Side-chain choices for a minibinder against a bacterial nucleotidyl transferase domain

This site asks a binder to cover exposed hydrophobic side chains while accommodating the charges around them. On the target, a bacterial polymerase nucleotidyl transferase domain-containing protein, a phenylalanine sits on an arginine-rich helix, with aliphatic and acidic residues nearby. The binder has 78 residues and meets this surface with two helices. All structures and outcomes here are computed, not measured, with each effect drawn from a comparison of predicted interfaces.

Target sequence: MAARAYLVVVEEYLEELERNNIPVQEAIIFGSYAKGSPKEESDIDIAIISGAFTGDRFEDRRRIVPLRRKIDSRLEPIPFRPEDFYKGGNLADEIKRTGKVIKGDLRT

Starting binder: SLTQAELDRLEEELALDEKQEFKDYLARYQRLYRANGGAQSDLNRVEYYRDLLASMRRYIRRHRREAAIRAQGLDPNQ

A model of the two together, with the target as the first chain:
């Protein structure tokens, strides 16, 4: 049996976030999947940009990580408020430079 | 970066119900750091997880304080 395609997994996860009142403004794959060199155990690293987040990394992560359970345990979401993501920082700048946009308007 | 001693202290301060979640994050942090030898892109993720651990400590301290106030019959939000 073939492993589930990671783009299908990501799209299902974004739908689950929406169902749980977390509107997704932008979603960006980064890491090994964006580079095209994932290994079997590689996490699916995805940045989730949403105005519903508080900006506290632990509180926001607690809202969204459990939602992967019905979908795929490879998902590794990283939440950002839009203002925090666009303001920058080492990880956010790396994601902007190297990431693969899956969902989003063109606002940066 | 966080040392092992700093991580051990954070684990000791966790509420029991968050302890497994903390261990999972700590294991990911250590795996990324060791496996990648400090490559810049992996160090950016290590930095993120270090910030996440700091946020976890604030959360645990807040909830511990609120629980102690409630145990005294008081409202922590007054």
């Amino acid at each position: 049996m073939a492993a589930r395609a990671y783009l299908v997994v990501v799209e299902e996860y974004l739908e689950e976030l929406e169902r749980n009142n977390i509107p997704v403004q932008e979603a960006i794959i980064f890491g090994s999947y964006a580079k095209g060199s994932p290994k079997e155990e590689s996490d699916i690293d995805i940045a989730i940009i949403s105005g519903a987040f508080t900006g506290d990394r632990f509180e926001d992560r607690r809202r969204i990580v459990p939602l992967r359970r019905k979908i795929d345990s490879r998902l590794e979401p990283i939440p950002f408020r839009p203002e925090d993501f666009y303001k920058g920082g080492n990880l956010a700048d790396e994601i902007k430079r190297t990431g693969k946009v899956i969902k989003g308007d063109l606002r940066t | 970066s966080l040392t092992q001693a700093e991580l051990d202290r954070l684990e000791e301060e966790l509420a029991l119900d968050e302890k497994q979640e903390f261990k999972d994050y700590l294991a990911r942090y250590q795996r990324l750091y060791r496996a990648n030898g400090g490559a810049q892109s992996d160090l950016n993720r290590v930095e993120y997880y270090r910030d996440l651990l700091a946020s976890m400590r604030r959360y645990i301290r807040r909830h511990r304080r609120e629980a102690a106030i409630r145990a005294q019959g008081l409202d922590p939000n007054q």

Each step changes the binder and is compared with the baseline, the best design up to that point.

E47→D, in the binder's second helix, is predicted to disfavor binding. E47 hydrogen-bonds to target N90, whereas the variant cannot be placed reliably on the target. Aspartate keeps the charge but is one methylene shorter, so lost reach is a plausible cause.

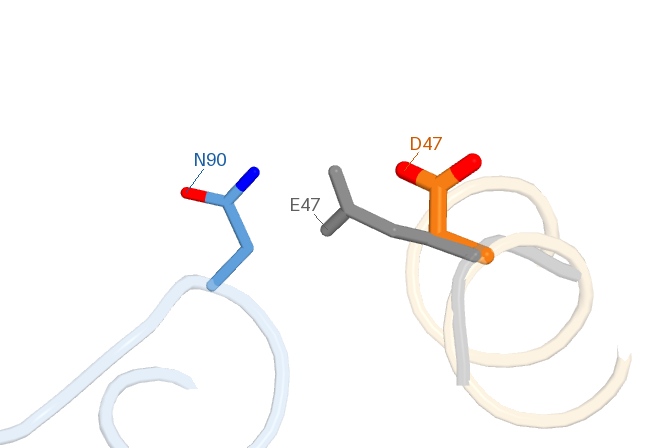
E47→D beside target N90, with the old side chain in gray, the new one in orange and the target in blue. Here and below, any dashes link polar atoms that lie close in one sampled model; some don't hold up in repeat predictions, and the text doesn't count them.

Calculations indicate that N44→R strongly disfavors complex formation. Binder N44, on the second helix, rests against target N90 and L91 and hydrogen-bonds to E94. Arginine could in principle pair with that glutamate, but no dependable complex emerges, suggesting that it is too long for the space.

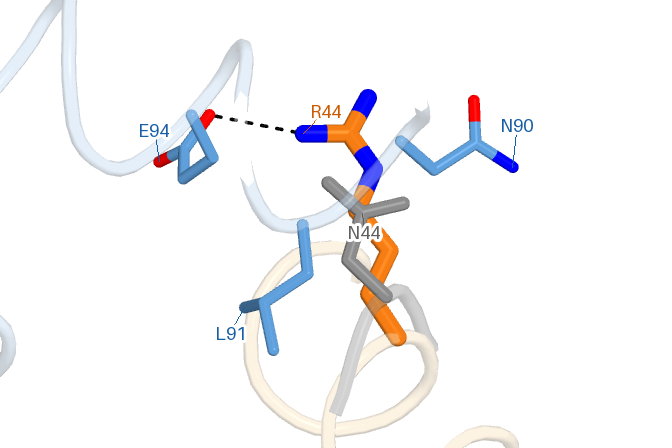
N44→R with target N90, L91 and E94.

The predicted affinity conferred by L7→K + E18→M far exceeds that of the baseline. Both lie in the first helix, where position 7 has no lasting target contact before or after. E18 only grazes target R62, while M18 lies against target F58, R61, R62 and V65. Binder E11 and E21 gain salt bridges to target R62 and R68 respectively, although E21 also nears the like-charged target E76, and binder R28 stops packing against that residue. The methionine is the likelier contributor, but this step alone cannot separate the two changes. Both are carried forward.

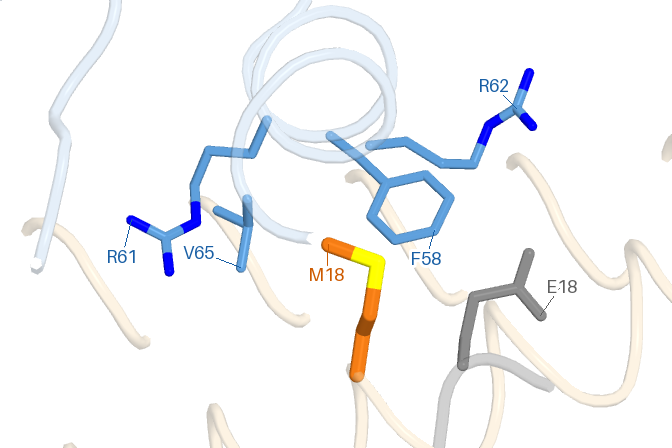
E18→M with target F58, R61, R62 and V65, the old binder overlaid on the new pose.

The R62→M variant is expected to bind far less tightly than the baseline. The binder's own R62, on the second helix, forms a salt bridge with target E59. Methionine cannot supply that charge, which may be why the variant's placement becomes uncertain.

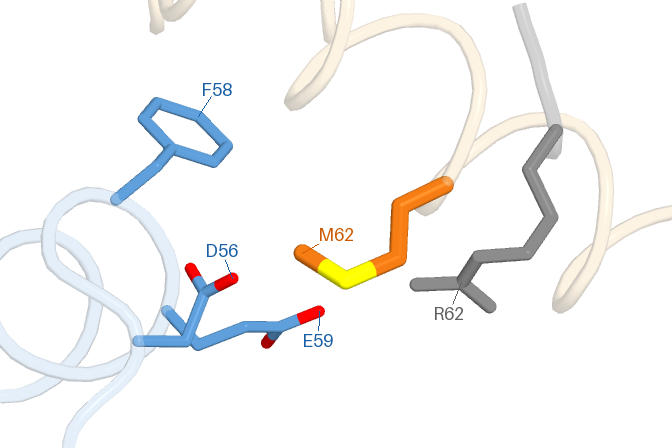
Binder R62→M overlaid on the earlier pose, with target D56, F58 and E59.

M56→G, in the second helix, strongly disfavors binding in the model. M56 touches target F58, and with glycine no convincing bound arrangement appears. Glycine removes the whole side chain and tends to destabilize helices, and either effect could matter.

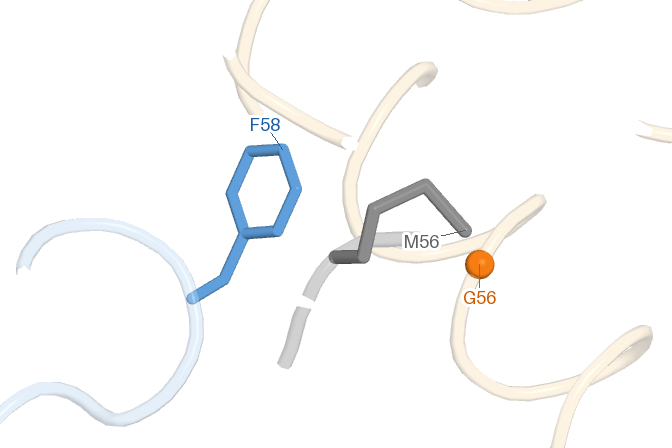
M56→G overlaid on the earlier pose, with target F58.

By calculation, L52→S + S55→L weighs heavily against complex formation. On the second helix, L52 sits against target R57, F58 and R61, while S55 hydrogen-bonds to target D56. The variant has no reliable docked structure. Swapping polar and nonpolar character probably mismatches these partners, though neither change can be blamed individually.

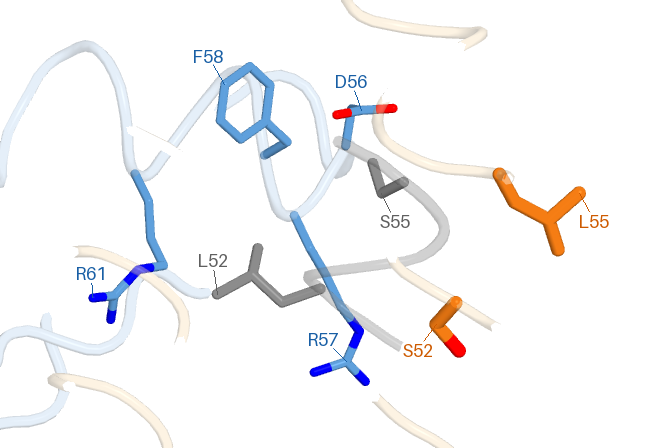
L52→S + S55→L overlaid on the earlier pose, with target D56, R57, F58 and R61.

The modelled affinity with L14→I roughly equals that of the baseline. Leucine at this first-helix position has no persistent target contact, and isoleucine meets target R62. The added contact brings no clear advantage, so leucine stays.

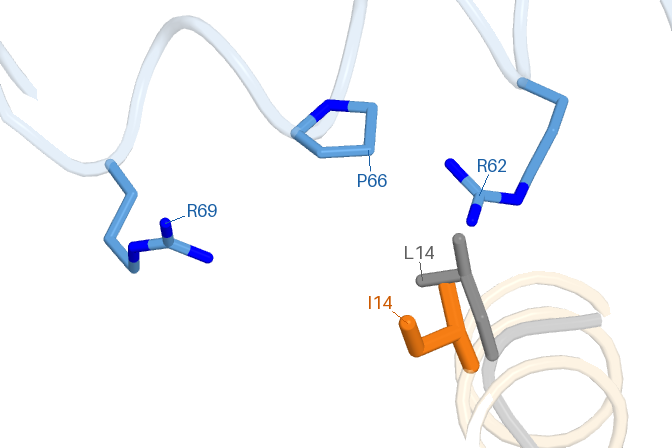
L14→I with target R62, P66 and R69.

The M56→A variant is predicted to bind more tightly than the baseline. Alanine still touches target F58, and binder L14 now reaches target R62. Read alongside the glycine result, this suggests that a small, helix-favoring side chain is enough here and may let the helices seat better. A56 joins the baseline.

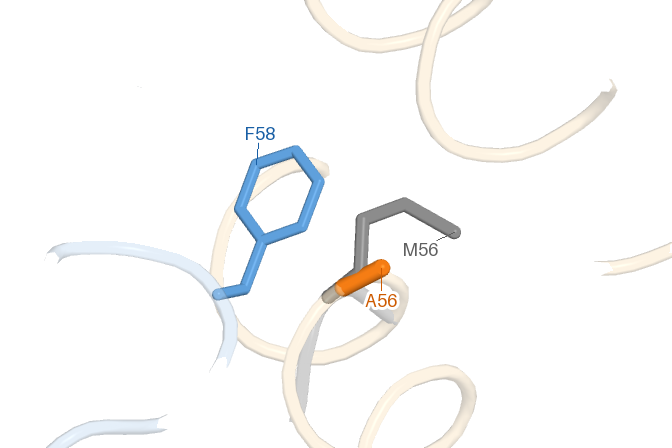
M56→A with target F58.

E47→D, made on this updated baseline, is computed to disfavor binding strongly. Glutamate again hydrogen-bonds to target N90, and aspartate again leaves the complex unresolved. Losses in both backgrounds support the idea that length matters here.

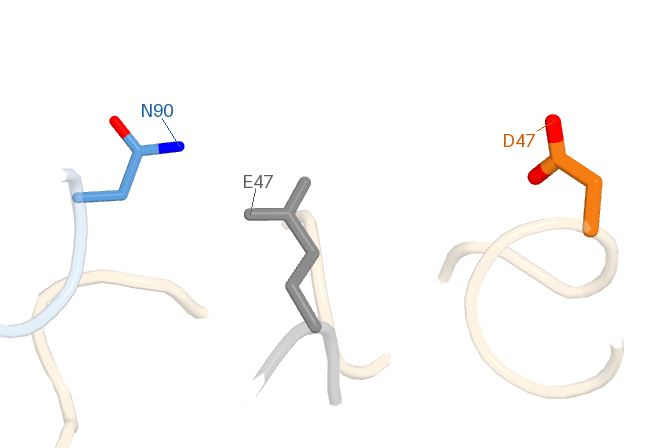
E47→D overlaid on the earlier pose, with target N90.

The calculations show N44→E strongly disfavoring complex formation. Asparagine's contacts with target N90, L91 and E94 give way to an uncertain placement. Glutamate may repel target E94, but since arginine also fares badly, the common requirement seems to be a compact, neutral hydrogen-bonding group.

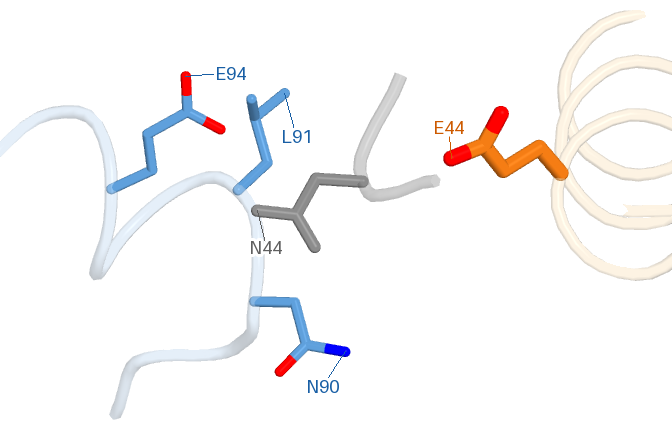
N44→E overlaid on the earlier pose, with target N90, L91 and E94.

The affinity predicted for F22→L exceeds that of the baseline. Both side chains reach from the first helix to target F58 and R61. Binder E21 gains a salt bridge to target R61, binder R45 switches from target E94 to D45, and binder D51 loses its packing and salt bridge with target R57. The smaller leucine may fit more easily, though these mixed shifts point to no single cause. L22 is carried forward.

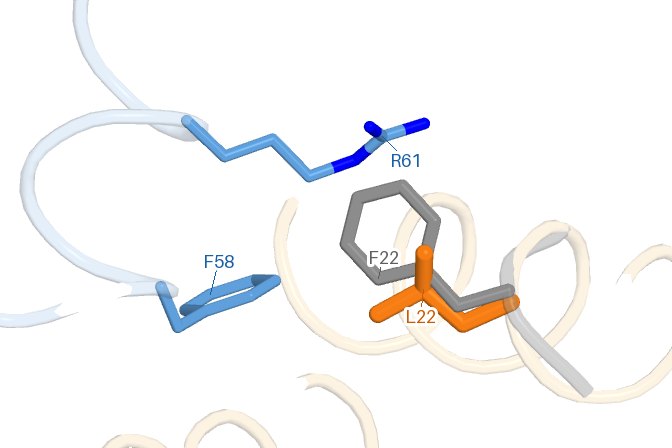
F22→L with target F58 and R61.

The E21→D variant is expected to bind about as well as the baseline. E21, on the first helix, pairs with target R61 and R68 but lies near target E76, whereas aspartate only brushes R68. Lost attraction and relieved repulsion may cancel out. Glutamate is kept.

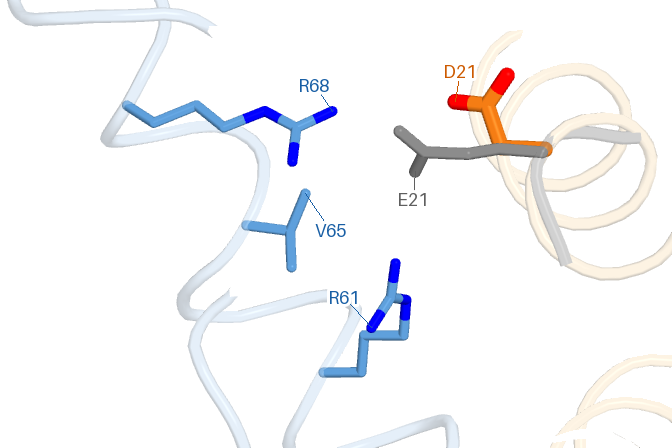
E21→D with target R61, V65 and R68.

M18→E, which restores the starting residue, is predicted to disfavor binding. Methionine covers target F58, R61, R62, V65 and P66. Glutamate still lies against F58, R61 and V65 and forms salt bridges with both arginines, but it leaves P66, and binder L14 loses target R62. This isolates a benefit from M18, which stays, and suggests that nonpolar coverage is worth more here than charge pairing.

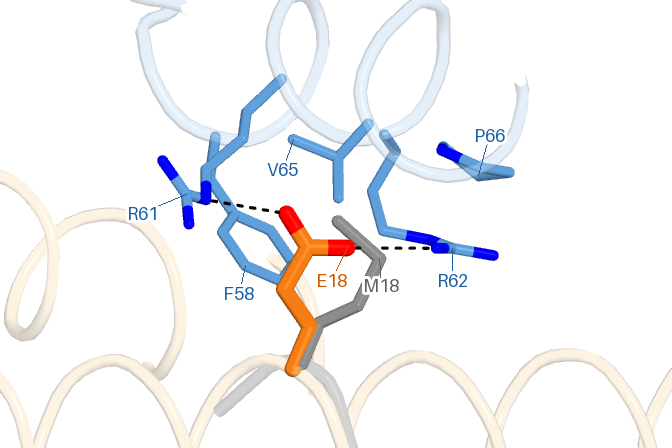
M18→E with target F58, R61, R62, V65 and P66.

Calculations indicate that A15→T is about neutral toward complex formation. Either residue touches target F58 from the first helix, and with threonine, binder L14 also meets target P66. There appears to be room for a slightly larger group, but alanine remains.

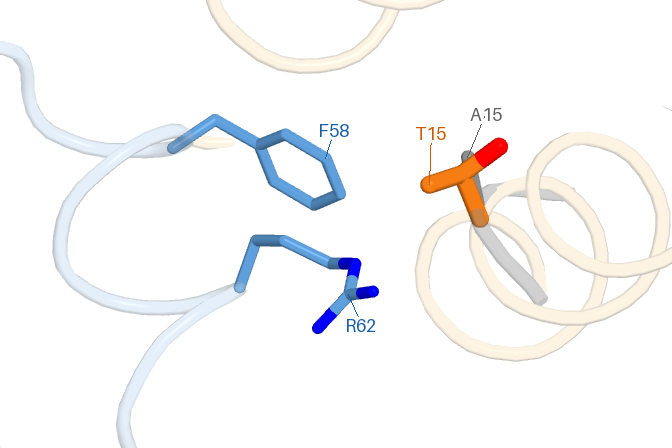
A15→T with target F58 and R62.

The computed affinity with Y48→L trails that of the baseline by a wide margin. Y48 extends from the second helix onto target I78 and L91, and the leucine variant finds no well-defined position. Hydrophobicity alone is apparently insufficient without the ring's reach and flat shape.

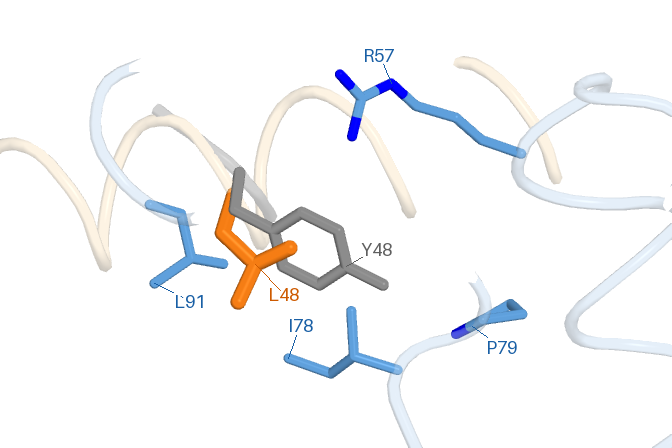
Y48→L overlaid on the earlier pose, with target R57, I78, P79 and L91.

The E11→F variant is predicted to bind less tightly than the baseline. A salt bridge from the first helix to target R62 becomes a packing contact. Binder Y59 gains packing and a hydrogen bond with that arginine, and binder E21 no longer sits near target E76, but binder L14 and M18 lose target R62 and P66 respectively. The lost ion pair and packing seem to outweigh the gains, and E11 stays.

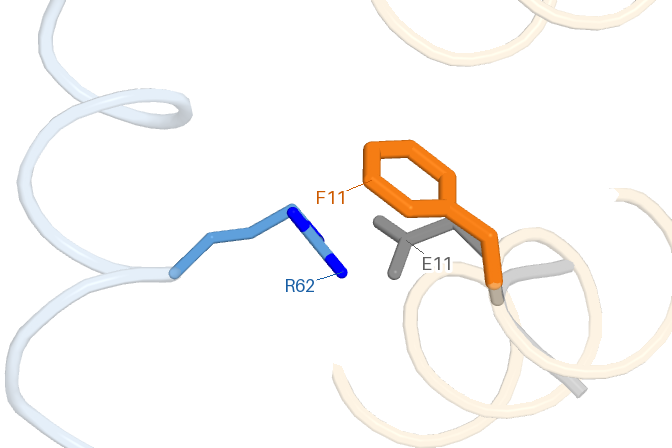
E11→F with target R62.

L52→M, in the second helix, has an essentially neutral influence on modelled binding. Methionine meets target R57, F58 and R61 just as leucine does, so a similar nonpolar side chain seems to serve equally well. Leucine is retained.

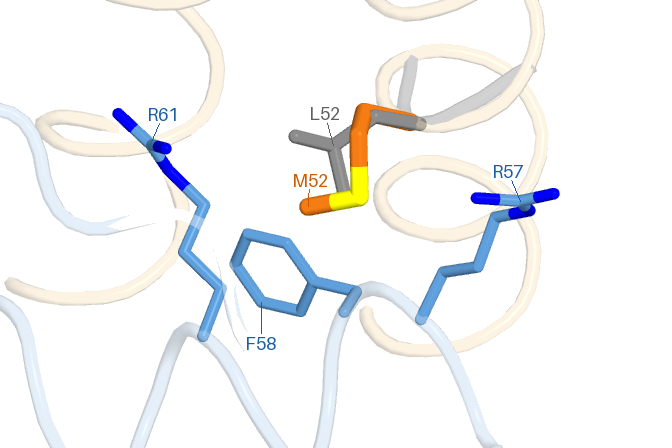
L52→M with target R57, F58 and R61.

The best design of the series carries L7→K + E18→M + F22→L + M56→A. It ranks far above the start in predicted binding, and its interface is modelled with confidence.

Final binder: SLTQAEKDRLEEELALDMKQELKDYLARYQRLYRANGGAQSDLNRVEYYRDLLASARRYIRRHRREAAIRAQGLDPNQ

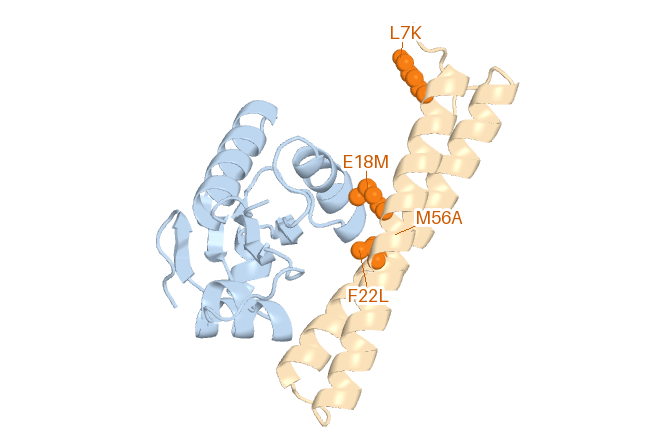
The whole final complex, with the target in pale blue, the binder in pale orange and side chains that differ from the start as orange spheres.

The predictions favor a well-fitted nonpolar surface over target F58 and the neighboring arginine stems. On the binder, that means methionine at 18, leucine over phenylalanine at 22, leucine or methionine at 52, and alanine at 56. Tyrosine at binder position 48 covers the separate patch at target I78 and L91. Around this packing, the favored polar pairs are binder N44 with target E94, binder E47 with target N90, binder R62 with target E59, and binder E11 with target R62. Binder positions 14, 15 and 21 tolerate the modest changes tried, while K7 is never tested alone.

In the binder, the predictions argue against long charged residues at 44, a shorter acid at 47, leucine at 48, glycine at 56, the combined polarity swap at 52 and 55, and nonpolar replacements for the charges at 11 and 62. They also prefer methionine to glutamate at 18 despite the nearby target arginines, whose stems offer surface to cover as much as their tips offer charge to pair.